Scientist: An arginine near the end of the target chain stands out at the edge of a largely hydrophobic site. The protein is a cell wall-associated hydrolase from Actinomycetes, possibly just one domain of it.

The target sequence is: MFELDPPDLRSSELWADAEFTERVAVACPLDLVLFNATQDAWGAHVGVCVGDDQILHLCAEVGHPVVWSWQEFAERKRYRTVVGIKRVVRRVDECPQP

The starting binder, a 73-residue minibinder, is: MSEVEKLIEELKKILREIGSLSSVFGGKLSKKAEKLYLRLLKVIFELAAEGKISEEELKKIFKEAKRIYEENQ

Folding the sequences together gives this model.
Amino acid sequence: MFELDPPDLRSSELWADAEFTERVAVACPLDLVLFNATQDAWGAHVGVCVGDDQILHLCAEVGHPVVWSWQEFAERKRYRTVVGIKRVVRRVDECPQP
Amino acid sequence: MSEVEKLIEELKKILREIGSLSSVFGGKLSKKAEKLYLRLLKVIFELAAEGKISEEELKKIFKEAKRIYEENQ
Repeated sequence: MFELDPPDLRSSELWADAEFTERVAVACPLDLVLFNATQDAWGAHVGVCVGDDQILHLCAEVGHPVVWSWQEFAERKRYRTVVGIKRVVRRVDECPQP
Repeated sequence: MSEVEKLIEELKKILREIGSLSSVFGGKLSKKAEKLYLRLLKVIFELAAEGKISEEELKKIFKEAKRIYEENQ
């Protein structure tokens, strides 16, 4: 598991990671969605898909976590580009293998 | 208690704390809100890595949290 330790959730590192996460085309619950004004992952805003087209995120407009729809992100210039979606790779119970 | 059950309980606890925070928040960015969100992300990451909770149960947990948040606006 790579570090998500505050205060430095680095969205570009999340986007680049191939060890603990994979890029996916369709968001499912628990997937991480990256939003930015452009397709650049640097400085992208990260939200969590919670099902039914709803994204939980730390909303700078109100200063606390809220749930927004995809439309609500699309209405803001800062978030109108979906850089991509990341899915955490399921940890496999490792059997000892010689 | 299994590791997955511990993660689920922690998720529910964090979501309740977030709901309580939004009911008393005065429009100012709070370090408490930021810390809660980062704790939430860590729990979500671990829960997804375990892969043992159903999509339906996840949806129920987040739907209840959203409902509580909306009641506190």

How do they fit together?

Colleague: All the structures and binding outcomes here are computational estimates, and none has been measured. The binder's second helix lies across target residues including Leu30, Leu32, Val48 and Val88, and ends beside that arginine, Arg91. Its first and third helices reach the target loop containing His64 and Pro65. Each round is compared with the parent sequence, the best design so far.

Scientist: The first round is L58N. Binder Leu58, in the third helix, rests against target Pro29 and Leu30. Is the variant predicted to improve on the parent?

Colleague: No, it is a large step backward, and no reliable binding pose emerges. A polar amide is probably a poor substitute for leucine against two nonpolar side chains.

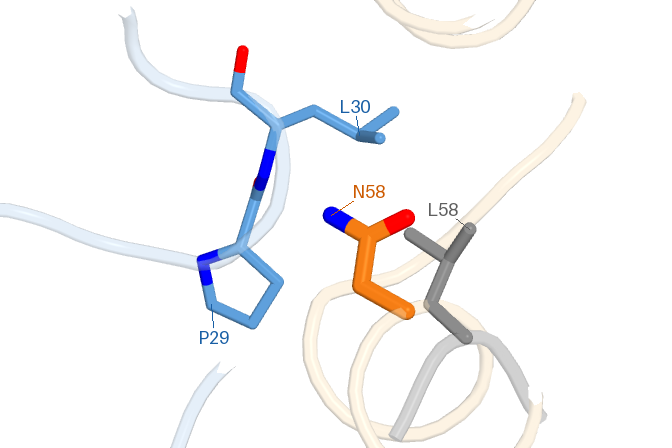
L58N laid onto the parent's pose near target Pro29 and Leu30, with the old side chain gray, the new one orange and target residues blue. Here and below, any dashes link polar atoms that lie close in one sampled model; the text follows the consensus of the predictions, so the two can differ.

Scientist: Binder Tyr37, in the second helix, hydrogen-bonds to the backbone of target Val46 and contacts the target's His57, Leu58 and Pro65. Tell me if Y37V compromises binding.

Colleague: Yes, predicted binding is severely compromised, and the binder cannot be placed with confidence. Valine is hydrophobic, but presumably too short to cover the surface that the ring does.

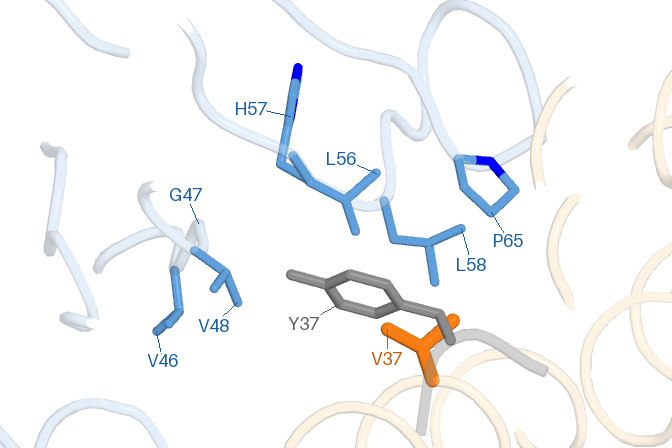
Y37V with target Val46, His57, Leu58 and Pro65.

Scientist: Binder Ala49, late in the second helix, sits against target Arg91, and their backbones share a hydrogen bond. Would one expect A49G to bind less well?

Colleague: Yes, weaker binding is expected. Gly49 only grazes target Val88, Arg90 and Arg91, and the hydrogen bond is gone. Glycine can make such bonds, so its flexibility may be loosening the end of the helix.

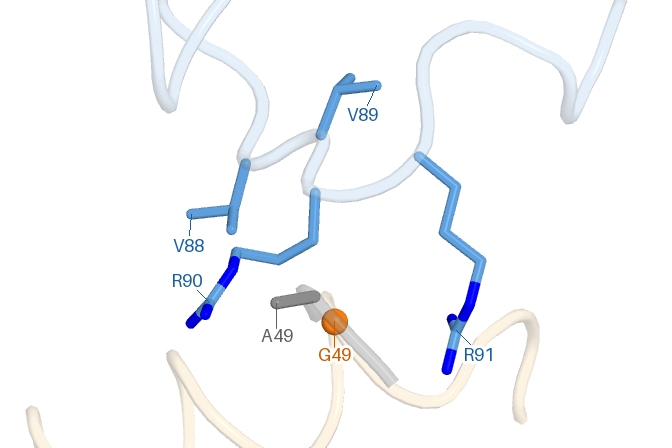
A49G with target Val88, Arg90 and Arg91.

Scientist: Y37W replaces the binder tyrosine that reaches target Val46, His57, Leu58 and Pro65. Does it leave binding intact?

Colleague: Yes, and it improves predicted binding, so it enters the parent sequence. Trp37 gives up the hydrogen bond but keeps target His57, Leu58 and Pro65 and adds Val48 and Leu56. The broader ring's coverage seems to be worth more than the bond.

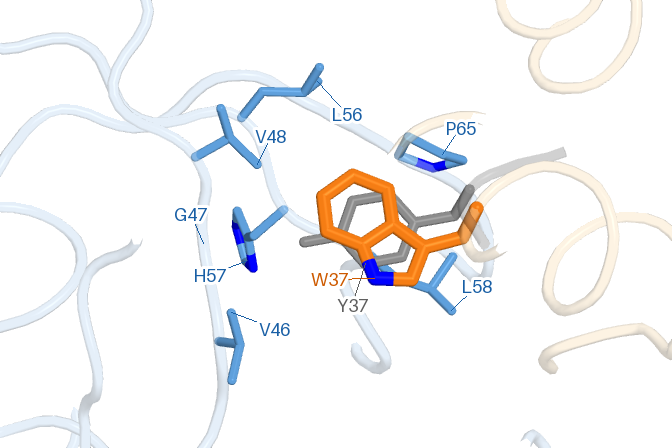
Y37W with target Val46, Val48, Leu56, His57, Leu58 and Pro65.

Scientist: Binder Phe25 is in a loop and has no lasting contact with the target. Tell me plainly whether F25Q helps or harms.

Colleague: Neither, really, in the predictions. Gln25 makes no lasting contact either, which probably explains why such different chemistry is tolerated. The parent keeps phenylalanine.

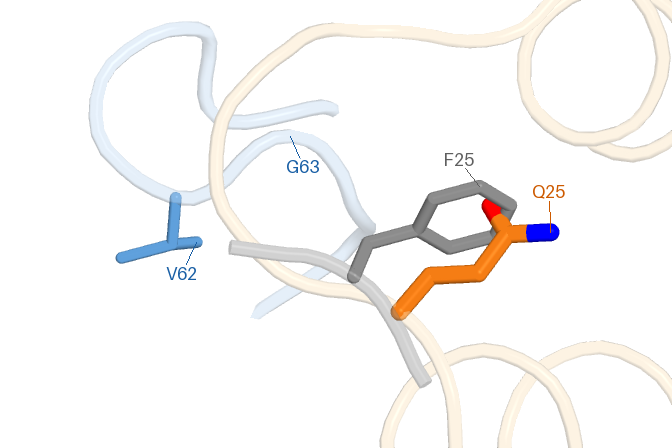
F25Q with target Val62 and Gly63.

Scientist: Binder Ser22, in the same loop, lies against target His64. How would you tag S22P: better, worse or tie?

Colleague: A predicted tie, so it is not kept. Pro22 only brushes His64, while binder Leu21 comes into contact with that histidine and may compensate.

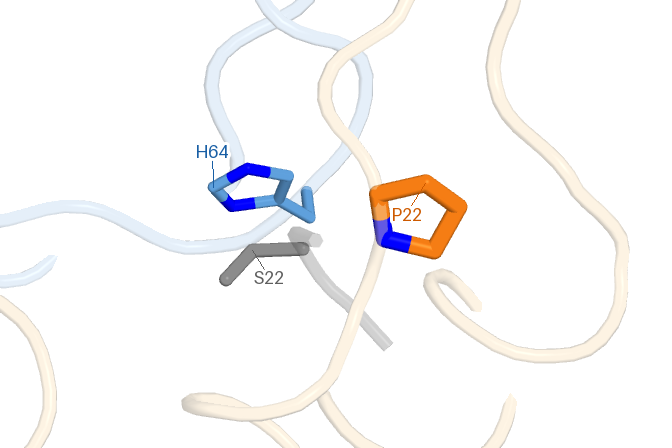
S22P with target His64.

Scientist: Binder Lys52, in the loop after the second helix, just grazes target Arg90. Is K52A predicted to be an improvement?

Colleague: No, it is roughly equal, and the parent stands. Ala52 has no persistent contact, which suggests that the lysine's glancing touch contributes little.

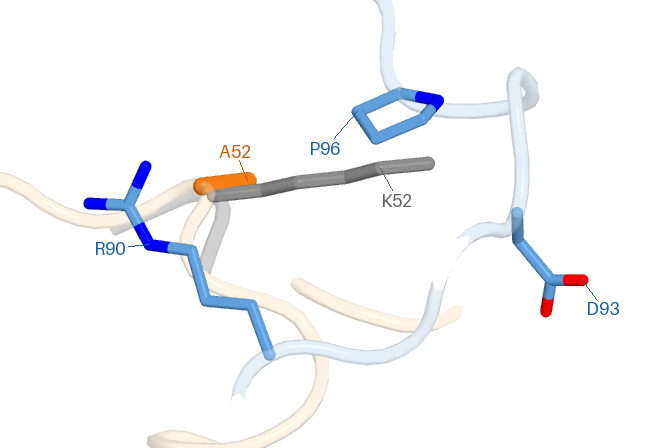
K52A with target Arg90, Asp93 and Pro96.

Scientist: Binder Trp37 covers target Val48, Leu56, His57, Leu58 and Pro65. Does W37Q compromise binding?

Colleague: Yes, badly, according to the prediction. Of those partners, Gln37 retains only target Leu58. With valine also faring poorly, this patch appears to need a large aromatic face.

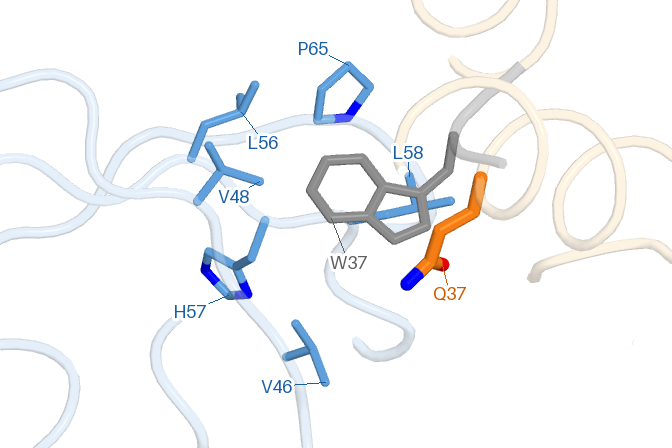
W37Q with target Val48, Leu56, His57, Leu58 and Pro65.

Scientist: Binder Tyr69, late in the third helix, leans on target His64. Is Y69H expected to bind less well than the parent?

Colleague: No, better binding is predicted, and the mutation joins the parent. His69 has no consistent target contact at this stage, and binder Leu21 takes over from Ser22 against His64. These contacts don't clearly account for the gain.

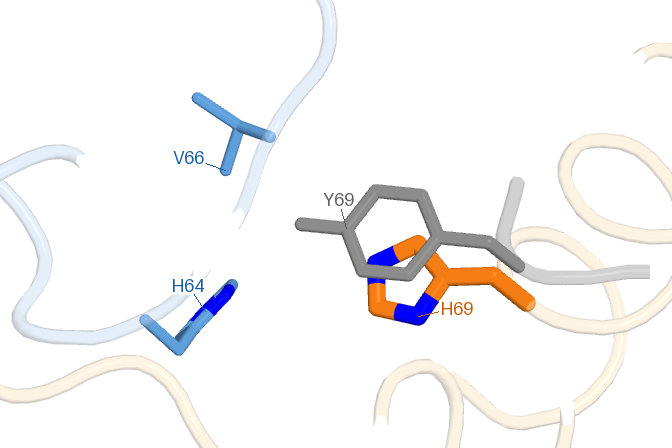
Y69H with target His64 and Val66.

Scientist: Binder Lys42 is in the second helix, with no regular target partner. Does K42R leave binding intact?

Colleague: Yes, predicted binding is essentially untouched. Arg42 keeps the positive charge and finds no partner either, though binder Phe45 picks up target Leu4. The parent stays as it is.

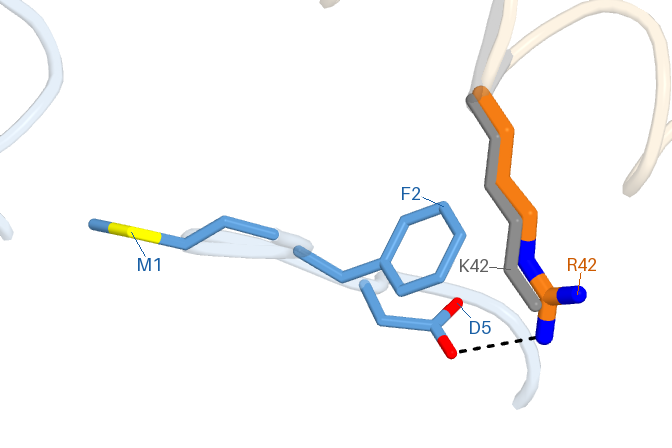
K42R with target Met1, Phe2 and Asp5.

Scientist: Binder Glu56, in the third helix, doesn't engage the target. Does the charge reversal E56K help or harm?

Colleague: It is predicted to do neither, and is not adopted. Lys56 also stays clear of the target, so the charge here probably matters little.

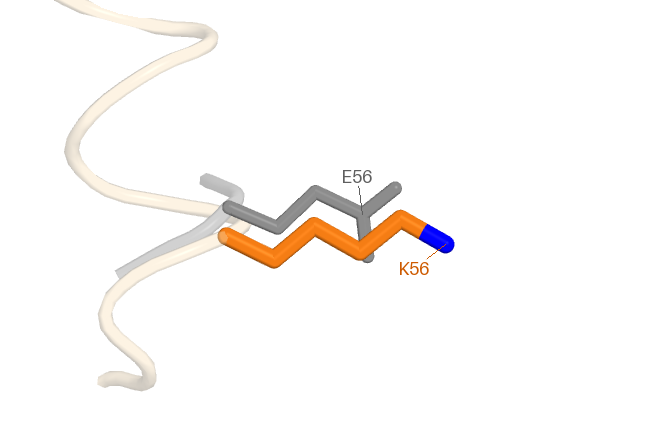
E56K, with no target residue close enough to be drawn.

Scientist: Next is I44V/E56K/K66E. Binder Ile44, in the second helix, contacts target Leu30 and Val48. In the third helix, Glu56 has no partner and Lys66 skims target Gln54. Better, worse or tie?

Colleague: Better in the prediction, and all three mutations enter the parent. Val44 keeps both partners, while Lys56 and Glu66 make no sustained contact. The pose shifts, bringing binder Leu15 onto target Leu56 and Pro65, and binder Ile18 onto target Leu58, as some contacts with target Gly63 and His64 drop away. This new hydrophobic packing by the first helix may explain the gain. No single mutation can take the credit, although E56K alone was neutral.

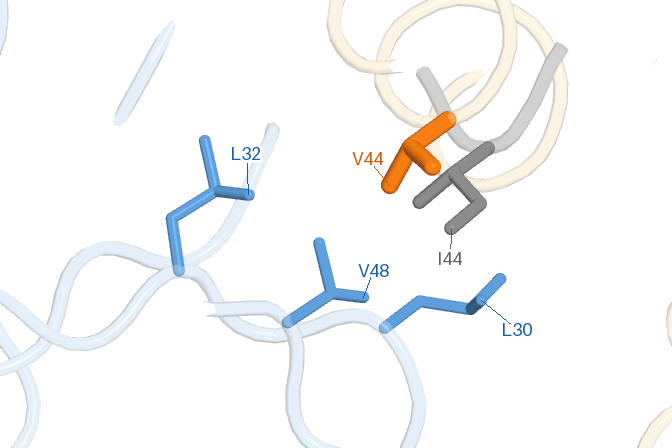
I44V with target Leu30, Leu32 and Val48.

Scientist: Binder Leu41, in the middle of the second helix, sits against target Leu9 and Val46. Is L41F predicted to beat the parent?

Colleague: No, it falls far behind. Phe41 meets target Phe2, Leu4 and Leu32 instead, the pose moves, and the contacts just gained by binder Leu15 and Ile18 disappear. The ring probably doesn't fit the leucine's space and displaces the binder.

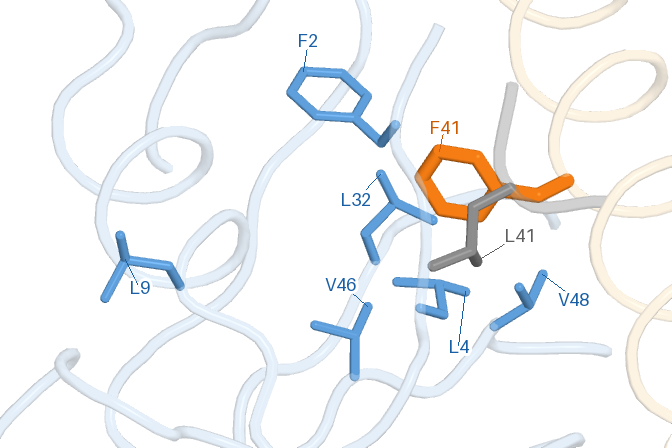
L41F with target Phe2, Leu4, Leu9, Leu32 and Val46.

Scientist: Consider K28W/L38V/F62T. In the binder, loop residue Lys28 grazes target Ala60, second-helix Leu38 brushes target Leu4 and Leu9, and third-helix Phe62 rests on target Gln54 and Val67. Is binding compromised?

Colleague: No, predicted binding holds about level, and the parent is unchanged. Trp28 skims target Gly63, Val38 keeps the same faint contacts, and Thr62 settles against target Val50. These positions look tolerant, though opposing effects could be cancelling.

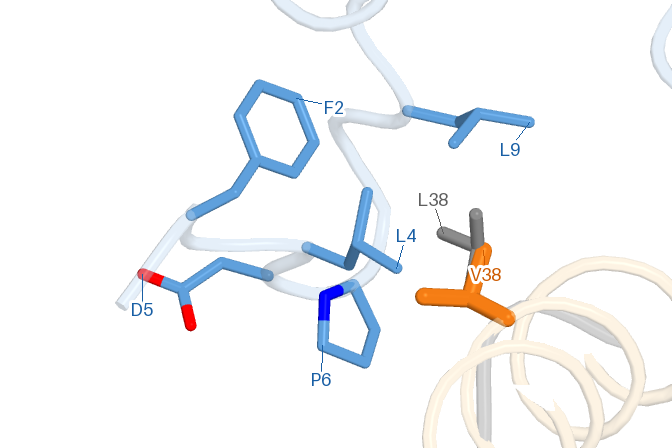
L38V with target Phe2, Leu4, Pro6 and Leu9.

Scientist: L41M/F45L/E50D alters the binder's second helix. Leu41 contacts target Leu9 and Val46, Phe45 nestles among target Phe20, Thr21, Leu32 and Val88, and Glu50 forms a salt bridge with target Arg91. Would you expect it to bind less well?

Colleague: Yes, much weaker binding is expected. Met41 now touches target Val48, Leu45 reaches only target Met1, and the shorter Asp50 loses the salt bridge. The pose shifts, again costing the contacts gained by binder Leu15 and Ile18. The swaps are chemically conservative, so shape and reach probably matter, but the blame can't be divided.

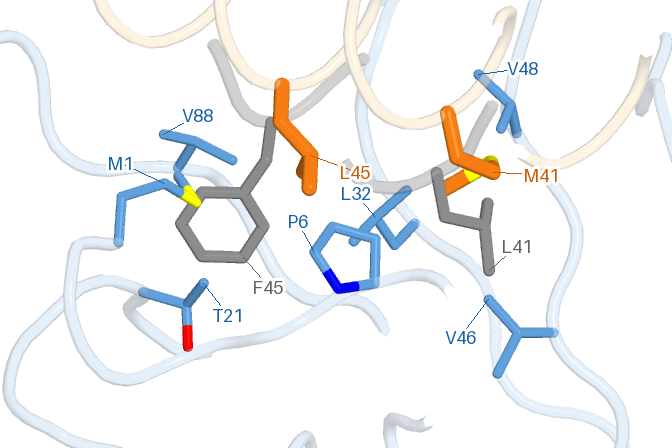
F45L and L41M with target Met1, Thr21, Leu32, Val46, Val48 and Val88.

Scientist: L41M/F45D/A49G replaces the same binder leucine and phenylalanine in their hydrophobic sites, plus the alanine whose backbone bonds to target Arg91. Does binding stay intact?

Colleague: No, it is predicted to be heavily impaired, with no dependable pose. Placing a charged aspartate among nonpolar groups is likely costly, but A49G is unfavorable by itself, and L41M may contribute too.

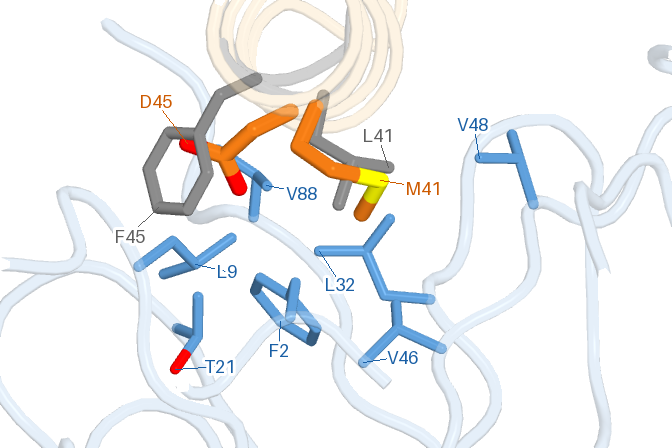
F45D and L41M laid onto the parent's pose, with target Leu9, Thr21, Leu32, Val46 and Val88.

Scientist: F45M changes only the binder ring that touches target Phe20, Thr21, Leu32 and Val88. Does it help or harm?

Colleague: It harms predicted binding. Met45 keeps target Leu32 and Val88 and gains Phe2, but loses Phe20 and Thr21. Binder Glu55 also ends up near the like-charged target Asp52, although binder Lys59 forms a salt bridge there. A flexible chain seems to fill the pocket less well than a flat ring.

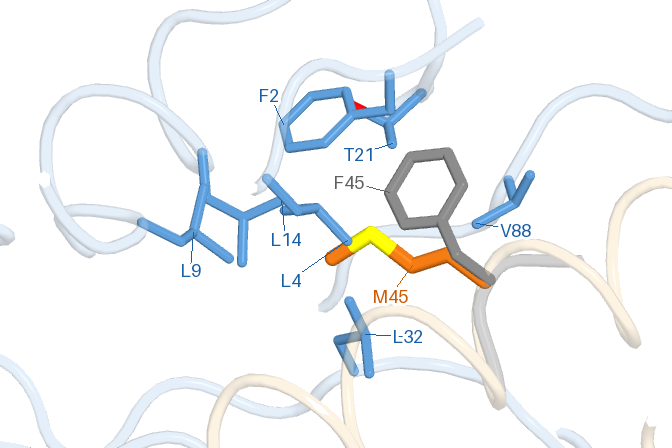
F45M with target Phe2, Thr21, Leu32 and Val88.

Scientist: Take I8V/G19A/F45L. In the binder's first helix, Ile8 has no target partner and Gly19 grazes target His64 and Pro65. Phe45 occupies the pocket we just discussed. Which tag does this get?

Colleague: Worse, by a wide predicted margin. Val8 and Ala19 make no stable contact, and Leu45 holds target Leu32 and Val88 but misses Phe20 and Thr21. Target Arg91 loses both its salt bridge to binder Glu46 and its backbone bond to binder Ala49. Losing the ring is a plausible cause, given F45M, but this round doesn't isolate it.

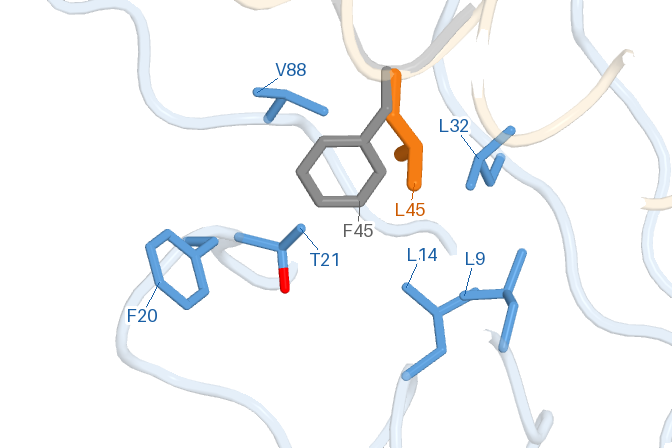
F45L with target Phe20, Thr21, Leu32 and Val88.

Scientist: Which design comes out best overall?

Colleague: The one carrying Y37W/I44V/E56K/K66E/Y69H. It is predicted to bind far better than the starting design, and its interface is modelled with confidence. In that complex, binder His69 does contact target His64, as do binder Ile68 and Asn72.

Its sequence is: MSEVEKLIEELKKILREIGSLSSVFGGKLSKKAEKLWLRLLKVVFELAAEGKISEKELKKIFKEAERIHEENQ

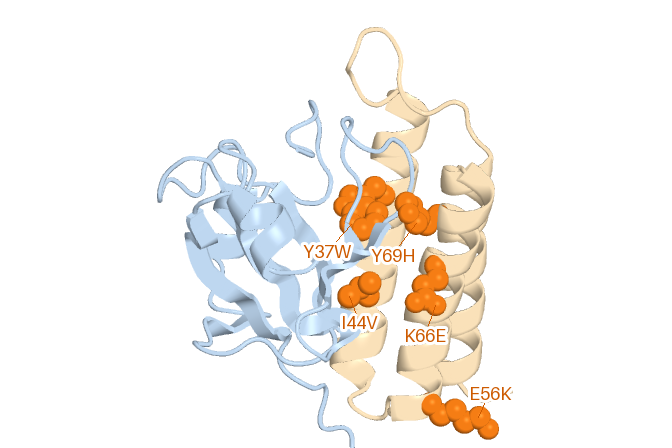
The whole final complex, with the target pale blue, the binder pale orange and the side chains that differ from the start as orange spheres.

Scientist: So what does this target want from a binder?

Colleague: The predictions favor a second helix with closely fitted hydrophobic side chains. Binder position 37 needs a large aromatic, with tryptophan the best tried, over target Leu56, His57 and Leu58. Position 41 suits leucine against target Leu9 and Val46, position 44 accommodates valine against target Leu30 and Val48, and position 45 prefers phenylalanine among target Phe20, Thr21, Leu32 and Val88.

Around that core, the favored design holds target Arg91 through the backbone of binder Ala49 and salt bridges from binder Glu46 and Glu50. Binder Leu58 rests on target Pro29, and binder Leu15 and Ile18 add nonpolar packing around target Pro65. Binder positions 22, 25, 42, 52 and 56 accept the substitutions tried. The predictions argue against small or polar residues at binder position 37, giving up the ring at 45, adding one at 41, glycine at 49, and a polar amide at 58.